# Side-chain swaps in a minibinder against a Bacteroidota redoxin

The target is a redoxin domain-containing protein from Bacteroidota.

Target sequence: MIRFTFFLLLALAGCSPAPKKSQQLMLRDIRLSDLNGKPVDVSQYDGKTVLVNFWATWCKPCLQEMPSLASAQSQLKDKPIVFLFASSETLEQITRFKNKQKFEFNYLHLGNMEELNIQALPTTFIFNKTGELEFSEVGFRDWTSAESQQIIAKVLNTL

Starting binder: QDPDGADDVVALGNPDGPGDDGMPDFDTEEELEAFLEKNRRYLEELREQYRNDPERFRRIERAFRYYERKLRRYYRRRQRRRRQ

The predicted pose of the binder on its target:
Amino acid sequence: MIRFTFFLLLALAGCSPAPKKSQQLMLRDIRLSDLNGKPVDVSQYDGKTVLVNFWATWCKPCLQEMPSLASAQSQLKDKPIVFLFASSETLEQITRFKNKQKFEFNYLHLGNMEELNIQALPTTFIFNKTGELEFSEVGFRDWTSAESQQIIAKVLNTL
Amino acid sequence: QDPDGADDVVALGNPDGPGDDGMPDFDTEEELEAFLEKNRRYLEELREQYRNDPERFRRIERAFRYYERKLRRYYRRRQRRRRQ
């Protein structure tokens, strides 16, 4: 039994890095609603880079990176980029957090976290001007760092 | 206590999260093990994604191991209560 499983695992590990071209995650695959429960039509962001930060009110490293996300958003206010902050928590939980803190974020409800295979927070996706995923990362990041600025600038310059 | 480096990432197990006592509940050990296997497959995907950043992967892996231990302790406590 275990010997057959071992052969199978080795074959799978050797065959398949995630293909990027035909199965790439698109911005339209993310189901978002505003804090009144109204669906967000992401086509309004066509022609813009879109950074989606996945977070939760109980996620300590999510909260720890928010000041750097606020600074990055402010520094990029004149660029064609939108920052979205998506949580799968209830509208009440998200609204309470928004009202207790000072960040000027676009807080949205996420309806399909499991379909996106997001199993750790924080997670950040950056989509290019045509809604194609260009960058994804799991874990805390200082979004004002030189490396982070280069990541965002690279996506801004795609297409 | 939280493991070193767990501050960088938290693993999901329930929408209520690990900080609010919303631990997932399973009726059988088979359900628990299937859930943990899903987490291990995701962790293997992240190992490949971060093959050039092994320190980030080690921090993620530690967070998942910590969560797995909490979840197993919670499941075993629930099973003892059900037997009583």
């Amino acid at each position: 039994m275990i010997r057959f499983t071992f052969f199978l695992l080795l074959a799978l590990a050797g065959c398949s890095p995630a293909p990027k071209k035909s199965q790439q995650l698109m911005l339209r695959d993310i189901r978002l609603s505003d804090l009144n429960g109204k669906p967000v039509d992401v086509s309004q962001y066509d022609g813009k880079t879109v950074l989606v930060n996945f977070w939760a009110t109980w996620c300590k490293p999510c909260l720890q990176e928010m000041p750097s996300l606020a600074s990055a958003q402010s520094q990029l206010k004149d660029k064609p980029i939108v920052f979205l902050f998506a949580s799968s928590e209830t509208l009440e939980q998200i609204t309470r957090f928004k009202n207790k803190q000072k960040f000027e974020f676009n807080y949205l409800h996420l309806g399909n976290m499991e379909e996106l295979n997001i199993q750790a927070l924080p997670t950040t996706f950056i989509f290019n001007k045509t809604g194609e995923l260009e960058f994804s990362e799991v874990g805390f990041r200082d979004w004002t760092s030189a490396e982070s600025q280069q990541i965002i600038a690279k996506v801004l310059n795609t297409l | 206590q939280d493991p070193d480096g767990a501050d960088d990432v938290v693993a999901l197990g329930n929408p209520d999260g690990p900080g609010d006592d919303g631990m997932p509940d399973f009726d059988t050990e088979e359900e628990l093990e299937a859930f943990l296997e899903k987490n291990r497959r995701y962790l293997e995907e992240l190992r490949e994604q971060y093959r050039n950043d092994p320190e980030r992967f080690r921090r993620i892996e530690r967070a998942f191991r910590y969560y797995e231990r909490k979840l197993r302790r919670y499941y075993r406590r629930r099973q003892r209560r059900r037997r009583q």

All structures and outcomes here are computed, with each effect judged by comparing predicted interfaces and nothing measured at the bench.

## 1. D8F/Y42L

D8F/Y42L comes out behind the starting design in the prediction. Originally, binder loop residue D8 rests against target F140 and shares a backbone hydrogen bond with it, while Y42, in the binder's first helix, lies against target N117 and Q119. The variant cannot be placed reliably on the target, so neither swap can be singled out.

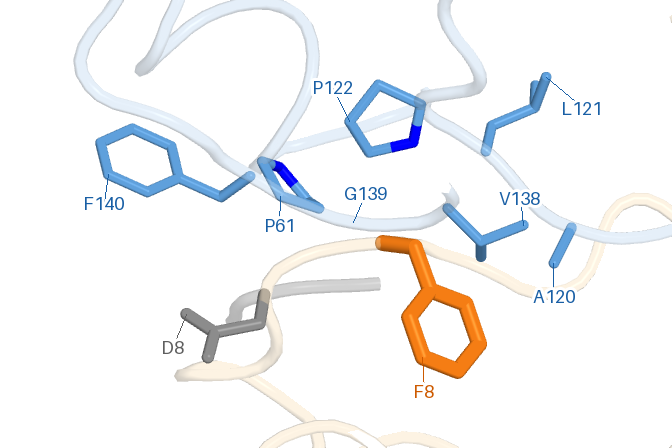
D8F overlaid on the earlier pose, with the old side chain gray, the new one orange and target residues, including P61 and F140, blue. The close-ups each come from a single predicted structure, whose polar contacts are dashed; the description keeps to bonds found in a majority of the models.

## 2. D8S/A11R

With D8S/A11R, the prediction comes out about level, so the start remains the current lead. Serine gives up the contacts with target F140 and only grazes target P61, while the arginine stays peripheral, as alanine was. This suggests that the contacts of binder D8 are dispensable.

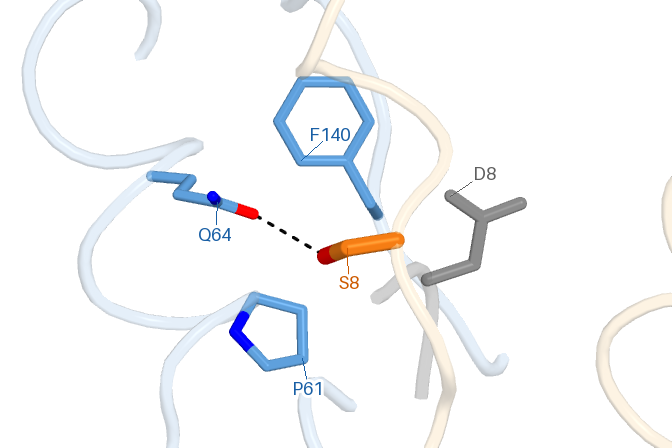
D8S beside target P61, Q64 and F140.

## 3. N14H/Y42F

N14H/Y42F comes out ahead in the prediction and becomes the current lead. Binder loop position 14 skims target W58 with either side chain. Without its hydroxyl, position 42 sits more loosely, just reaching target N117 and S136. Elsewhere, binder F35 settles against target E114 and binder Y50 gains a hydrogen bond to target E137, so the benefit may come from a shift in how the helix sits.

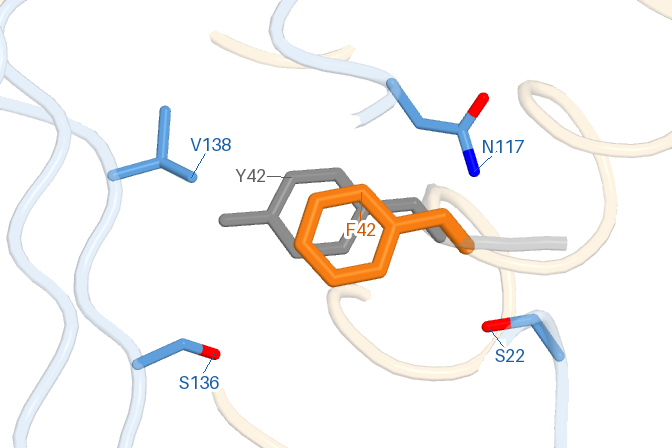
Y42F near target N117 and S136, with the old binder overlaid on the new pose.

## 4. A11D/F42M

The prediction puts A11D/F42M far behind the current lead. Both original residues touch the target only lightly, and the variant has no dependable placement, so the contacts leave this large drop unexplained.

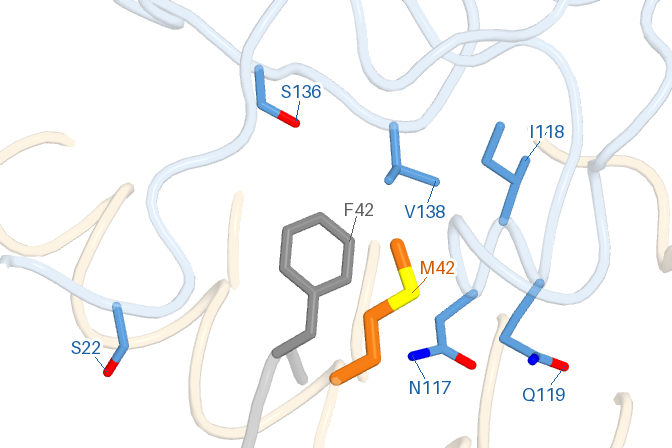
F42M near target N117, Q119 and S136.

## 5. D8N/V10T/L12Y

D8N/V10T/L12Y comes out behind in the prediction. All three loop positions keep their backbone hydrogen bonds, to target F140, L121 and Q119 respectively. However, threonine loses valine's packing against target W58 while gaining C59 and L121, and tyrosine trades contact with target I118 for a hydrogen bond to target S88. The bond from binder Y50 to target E137 also goes. Adding hydroxyls to a largely hydrophobic patch may cost more than the new bond repays.

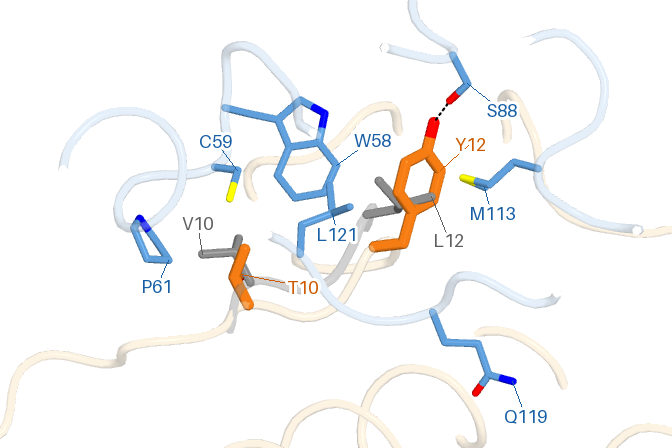
L12Y and V10T among target W58, P61, S88, M113 and L121.

## 6. D7H/L12V/F35Y

D7H/L12V/F35Y comes out roughly even with the current lead and is not kept. Binder position 7 still brushes target P61. The shorter valine loses target W58 and I118 but picks up A120, and helix position 35 lets go of target E114. New packing by binder V9, K38 and F42 may offset these losses.

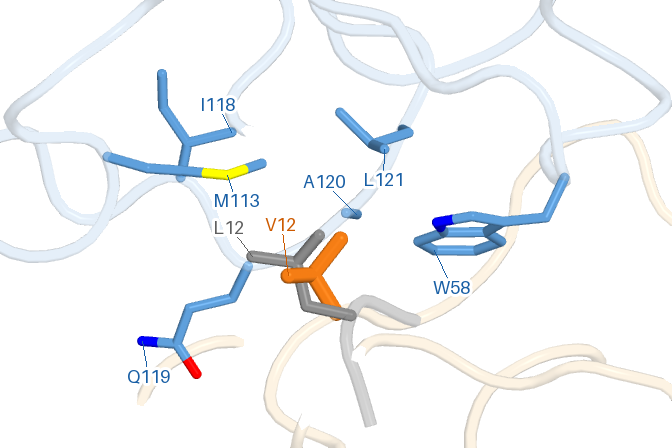
L12V beside target W58, M113, I118 and L121.

## 7. G17V/Y50K/R56Y

G17V/Y50K/R56Y lands far behind in the prediction. In the current lead, binder Y50 hydrogen-bonds to target E137 and the backbone of V138. R56, on the binder's second helix, forms a salt bridge with that same glutamate and bonds to the target backbone at V138 and F140. The new lysine bonds to target S136 instead, and the new tyrosine keeps only the V138 bond among arginine's polar links. Loop position 17 had little contact to lose, so the disrupted network is the likelier cause.

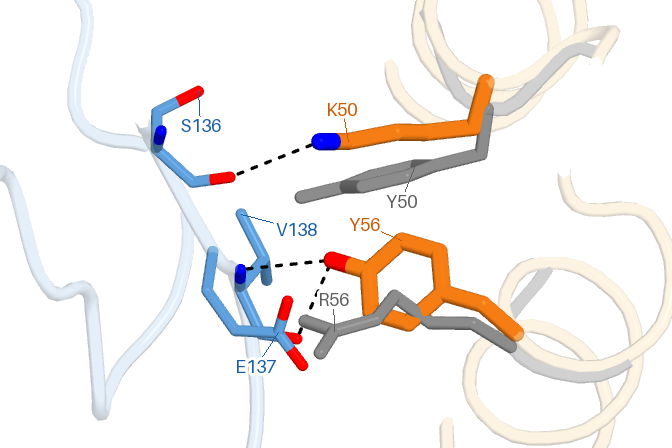
R56Y and Y50K by target S136, E137 and V138, with the old binder overlaid on the new pose.

## 8. A11P/I60L

A11P/I60L comes out ahead in the prediction, and both swaps join the current lead. Proline only skims target Q119 and A120, and leucine, in the second helix, touches target V138 less than isoleucine did. Meanwhile, binder D7 gains a salt bridge with target K60, and binder V9 and F42 settle against target A120 and Q119, although packing on target E114 is lost. Proline restricts the backbone and might hold the loop in a useful shape, but its effect is not isolated.

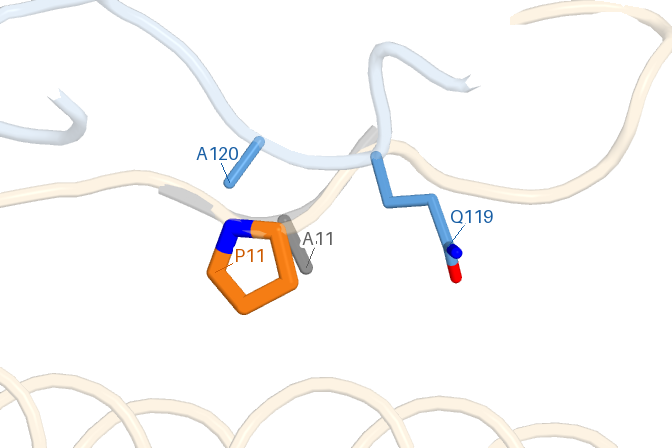
A11P next to target Q119 and A120.

## 9. V9T/L12I/L60N

For V9T/L12I/L60N, the prediction comes out far behind. In the current lead, binder V9 lies against target A120 and G139, binder L12 nestles among target W58, M113, I118 and L121, and binder L60 borders target V138. The variant yields no trustworthy pose. Making two hydrophobic positions polar while reshaping a third plausibly spoils the fit.

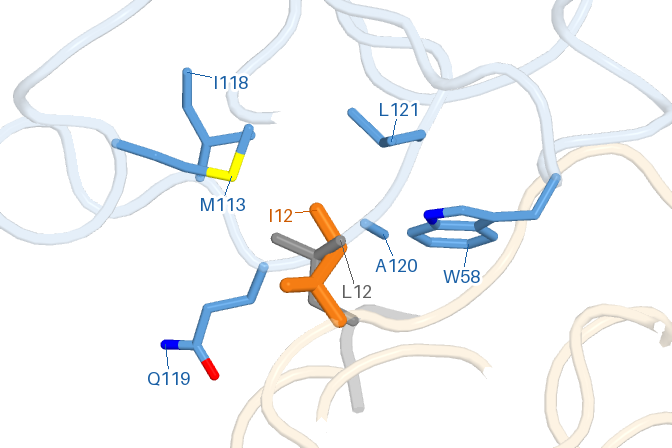
L12I among target W58, M113, I118 and L121.

## 10. V10Y/Y50R

V10Y/Y50R falls far behind the current lead in the prediction. Tyrosine keeps the backbone bond to target L121 and adds contact with target C59 and K60, but the binder loses its D7 salt bridge and V9 packing. Arginine pairs with target E137 yet gives up the bond to the V138 backbone, and binder Q49 releases target S136. Each swap may be gaining contacts at its neighbours' expense.

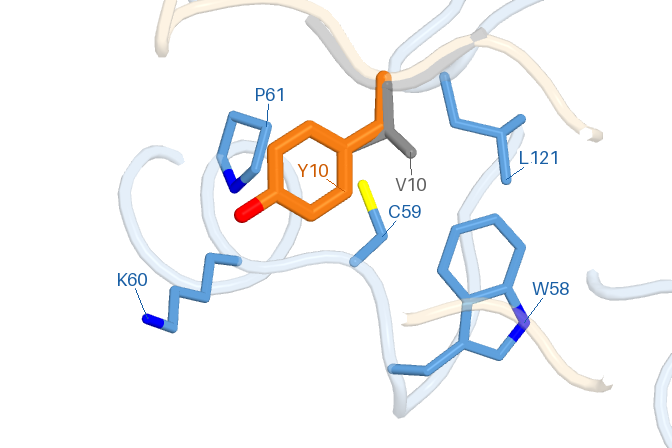
V10Y against target W58, C59, K60 and P61.

## 11. V10S/L12Q

The V10S/L12Q variant comes out far behind in the prediction. Binder V10 normally covers target W58 and P61, with binder L12 filling the adjacent hydrophobic patch. With both made polar, no convincing complex emerges. Serine and glutamine could still make the same backbone bonds, which suggests that those bonds need nonpolar packing around them.

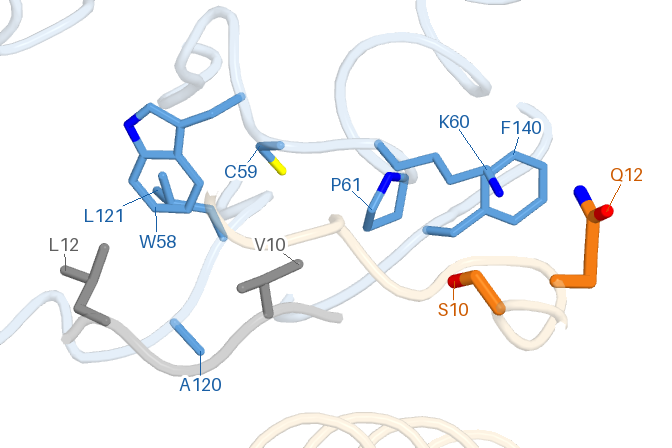
L12Q and V10S overlaid on the earlier pose, near target W58, P61 and L121.

## 12. R56Q/L60Y

R56Q/L60Y ends up far behind in the prediction. Binder R56 in the current lead pairs with target E137 and bonds to the target backbone at V138, G139 and F140. Glutamine lacks both its charge and its reach, and tyrosine may crowd the lightly engaged position 60. Both explanations are tentative, since the variant's placement is uncertain.

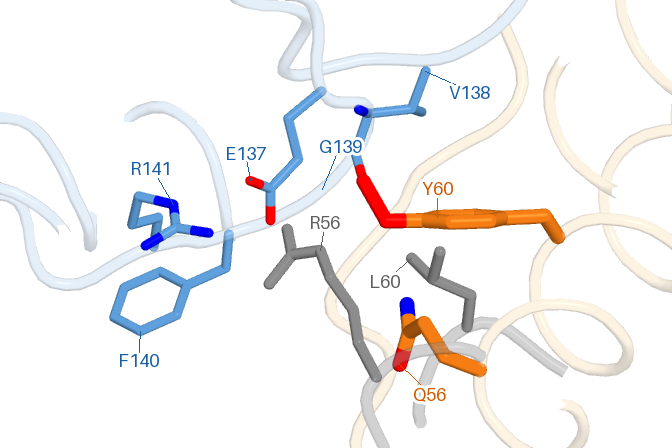
R56Q and L60Y along target E137 to R141.

## 13. L12F/D25E

L12F/D25E comes out about level in the prediction, leaving the current lead unchanged. Phenylalanine keeps target W58, M113 and L121 and the backbone bond to Q119, but loses I118 and A120. Binder K38 gains contact with target Q119, and loop position 25 has no lasting contact either way. The patch appears to tolerate an aromatic ring.

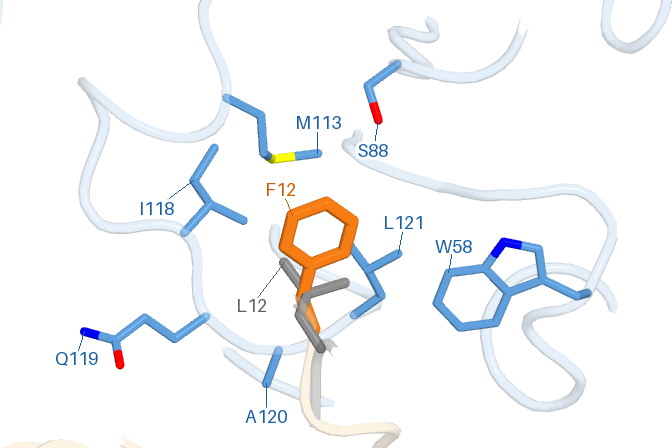
L12F among target W58, M113, Q119 and L121.

## 14. V10E/Q49D/R56K

The prediction places V10E/Q49D/R56K far behind. Glutamate brings a charge to a nonpolar site and loses target W58, and the shorter aspartate in the first helix no longer reaches the backbone of target S136. Lysine preserves the salt bridge to target E137 but drops the packing against it and the bond to target G139. Any of the three could contribute.

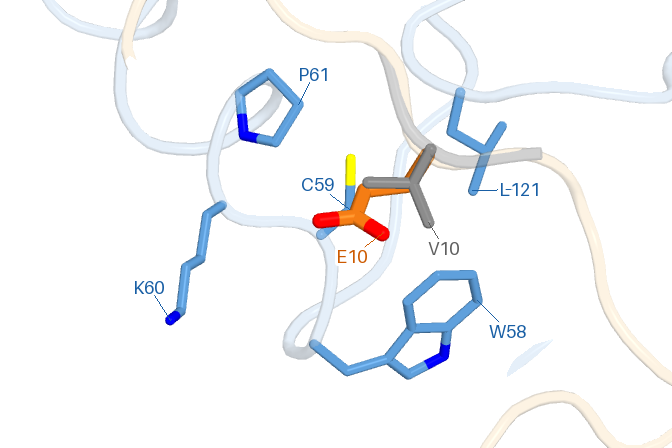
V10E beside target W58, C59 and P61.

## 15. D7N/R56I

D7N/R56I comes out far behind in the prediction. Asparagine loses the salt bridge to target K60, and isoleucine merely grazes target E137, making none of arginine's bonds to the backbone. Binder Y50 also loses its hydrogen bond to target E137. Stripping polar anchors from two sites probably accounts for the drop.

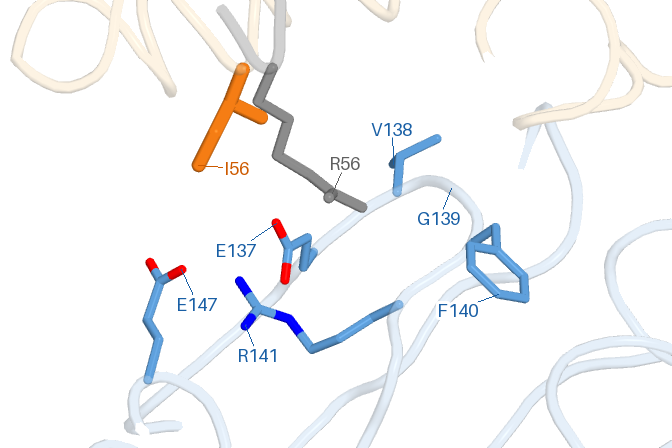
R56I near target E137, V138, G139 and F140.

## 16. L12F/D16N/L71R

L12F/D16N/L71R comes out ahead in the prediction and becomes the current lead. Phenylalanine makes the same contacts as in variant 13, binder loop residue N16 just reaches target S88, and position 71 in the second helix has no stable target contact before or after. Since L12F brought no gain alongside D25E, the other swaps may matter, perhaps by making the binder more positive. The contacts do not settle it.

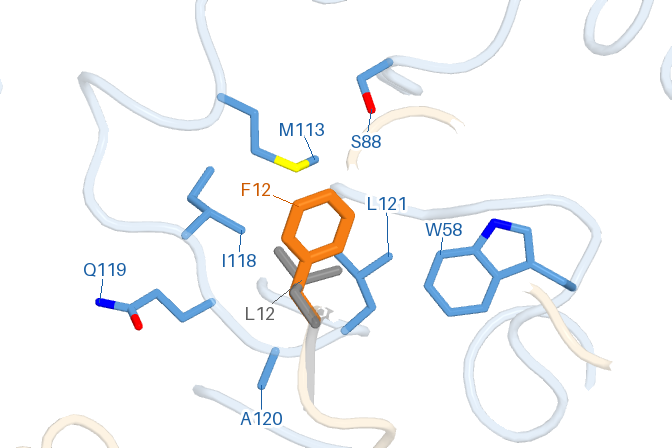
L12F with target W58, S88, M113 and L121.

## 17. H14K/Y50F/F64P

H14K/Y50F/F64P comes out far behind in the prediction, with no reliable pose. Binder H14 only brushed target W58, but Y50F removes the hydroxyl that bonds to the backbone of target V138. F64P removes a ring resting on target A120 and puts proline into the second helix, which may distort it.

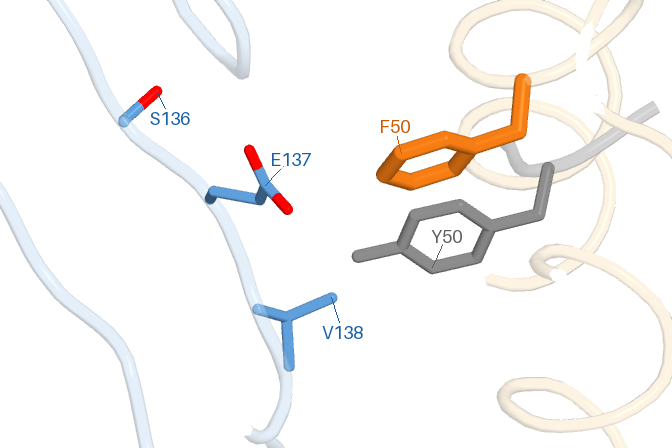
Y50F beside target S136, E137 and V138.

## The final design and what the predictions favor

The best design is variant 16, which carries A11P/L12F/N14H/D16N/Y42F/I60L/L71R. It comes out far ahead of the start, with a confidently predicted interface.

Final binder: QDPDGADDVVPFGHPNGPGDDGMPDFDTEEELEAFLEKNRRFLEELREQYRNDPERFRRLERAFRYYERKRRRYYRRRQRRRRQ

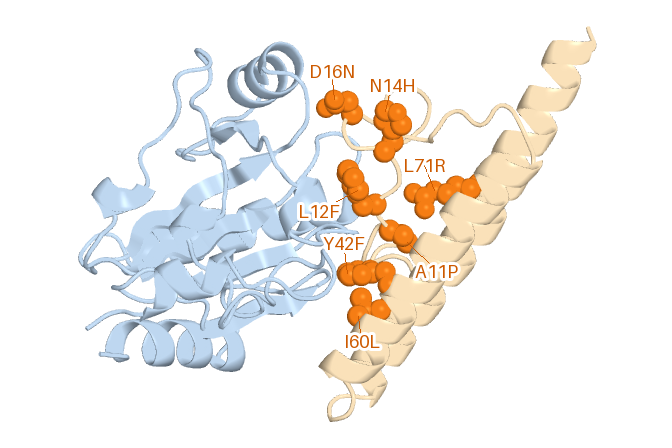
The whole final complex, with the target pale blue, the binder pale orange and side chains that differ from the start as orange spheres.

The predictions favor a binder loop that pairs its backbone with target L121 and Q119 through positions 10 and 12, while covering the patch around target W58 with nonpolar side chains. Every variant replacing binder V10 comes out behind, though always alongside other swaps. Position 12 is more flexible, accepting leucine, phenylalanine or valine. Binder V9 adds packing on target A120, and proline fits at position 11.

The second anchor is polar. The predictions favor tyrosine at binder position 50 and arginine at 56, which together engage target E137 and the backbone from V138 to F140. Binder Q49 extends this network to target S136, while binder F42, L46 and F64 supply packing around it.

The swaps to avoid, by these predictions, are polar, charged or bulky residues at binder position 10, polar ones at 12, and replacements for Y50 or R56, even conservative ones. Since no swap is tested alone, these are patterns across variants. Every predicted gain leaves binder V10, Y50 and R56 intact, keeps position 12 hydrophobic and adjusts the periphery.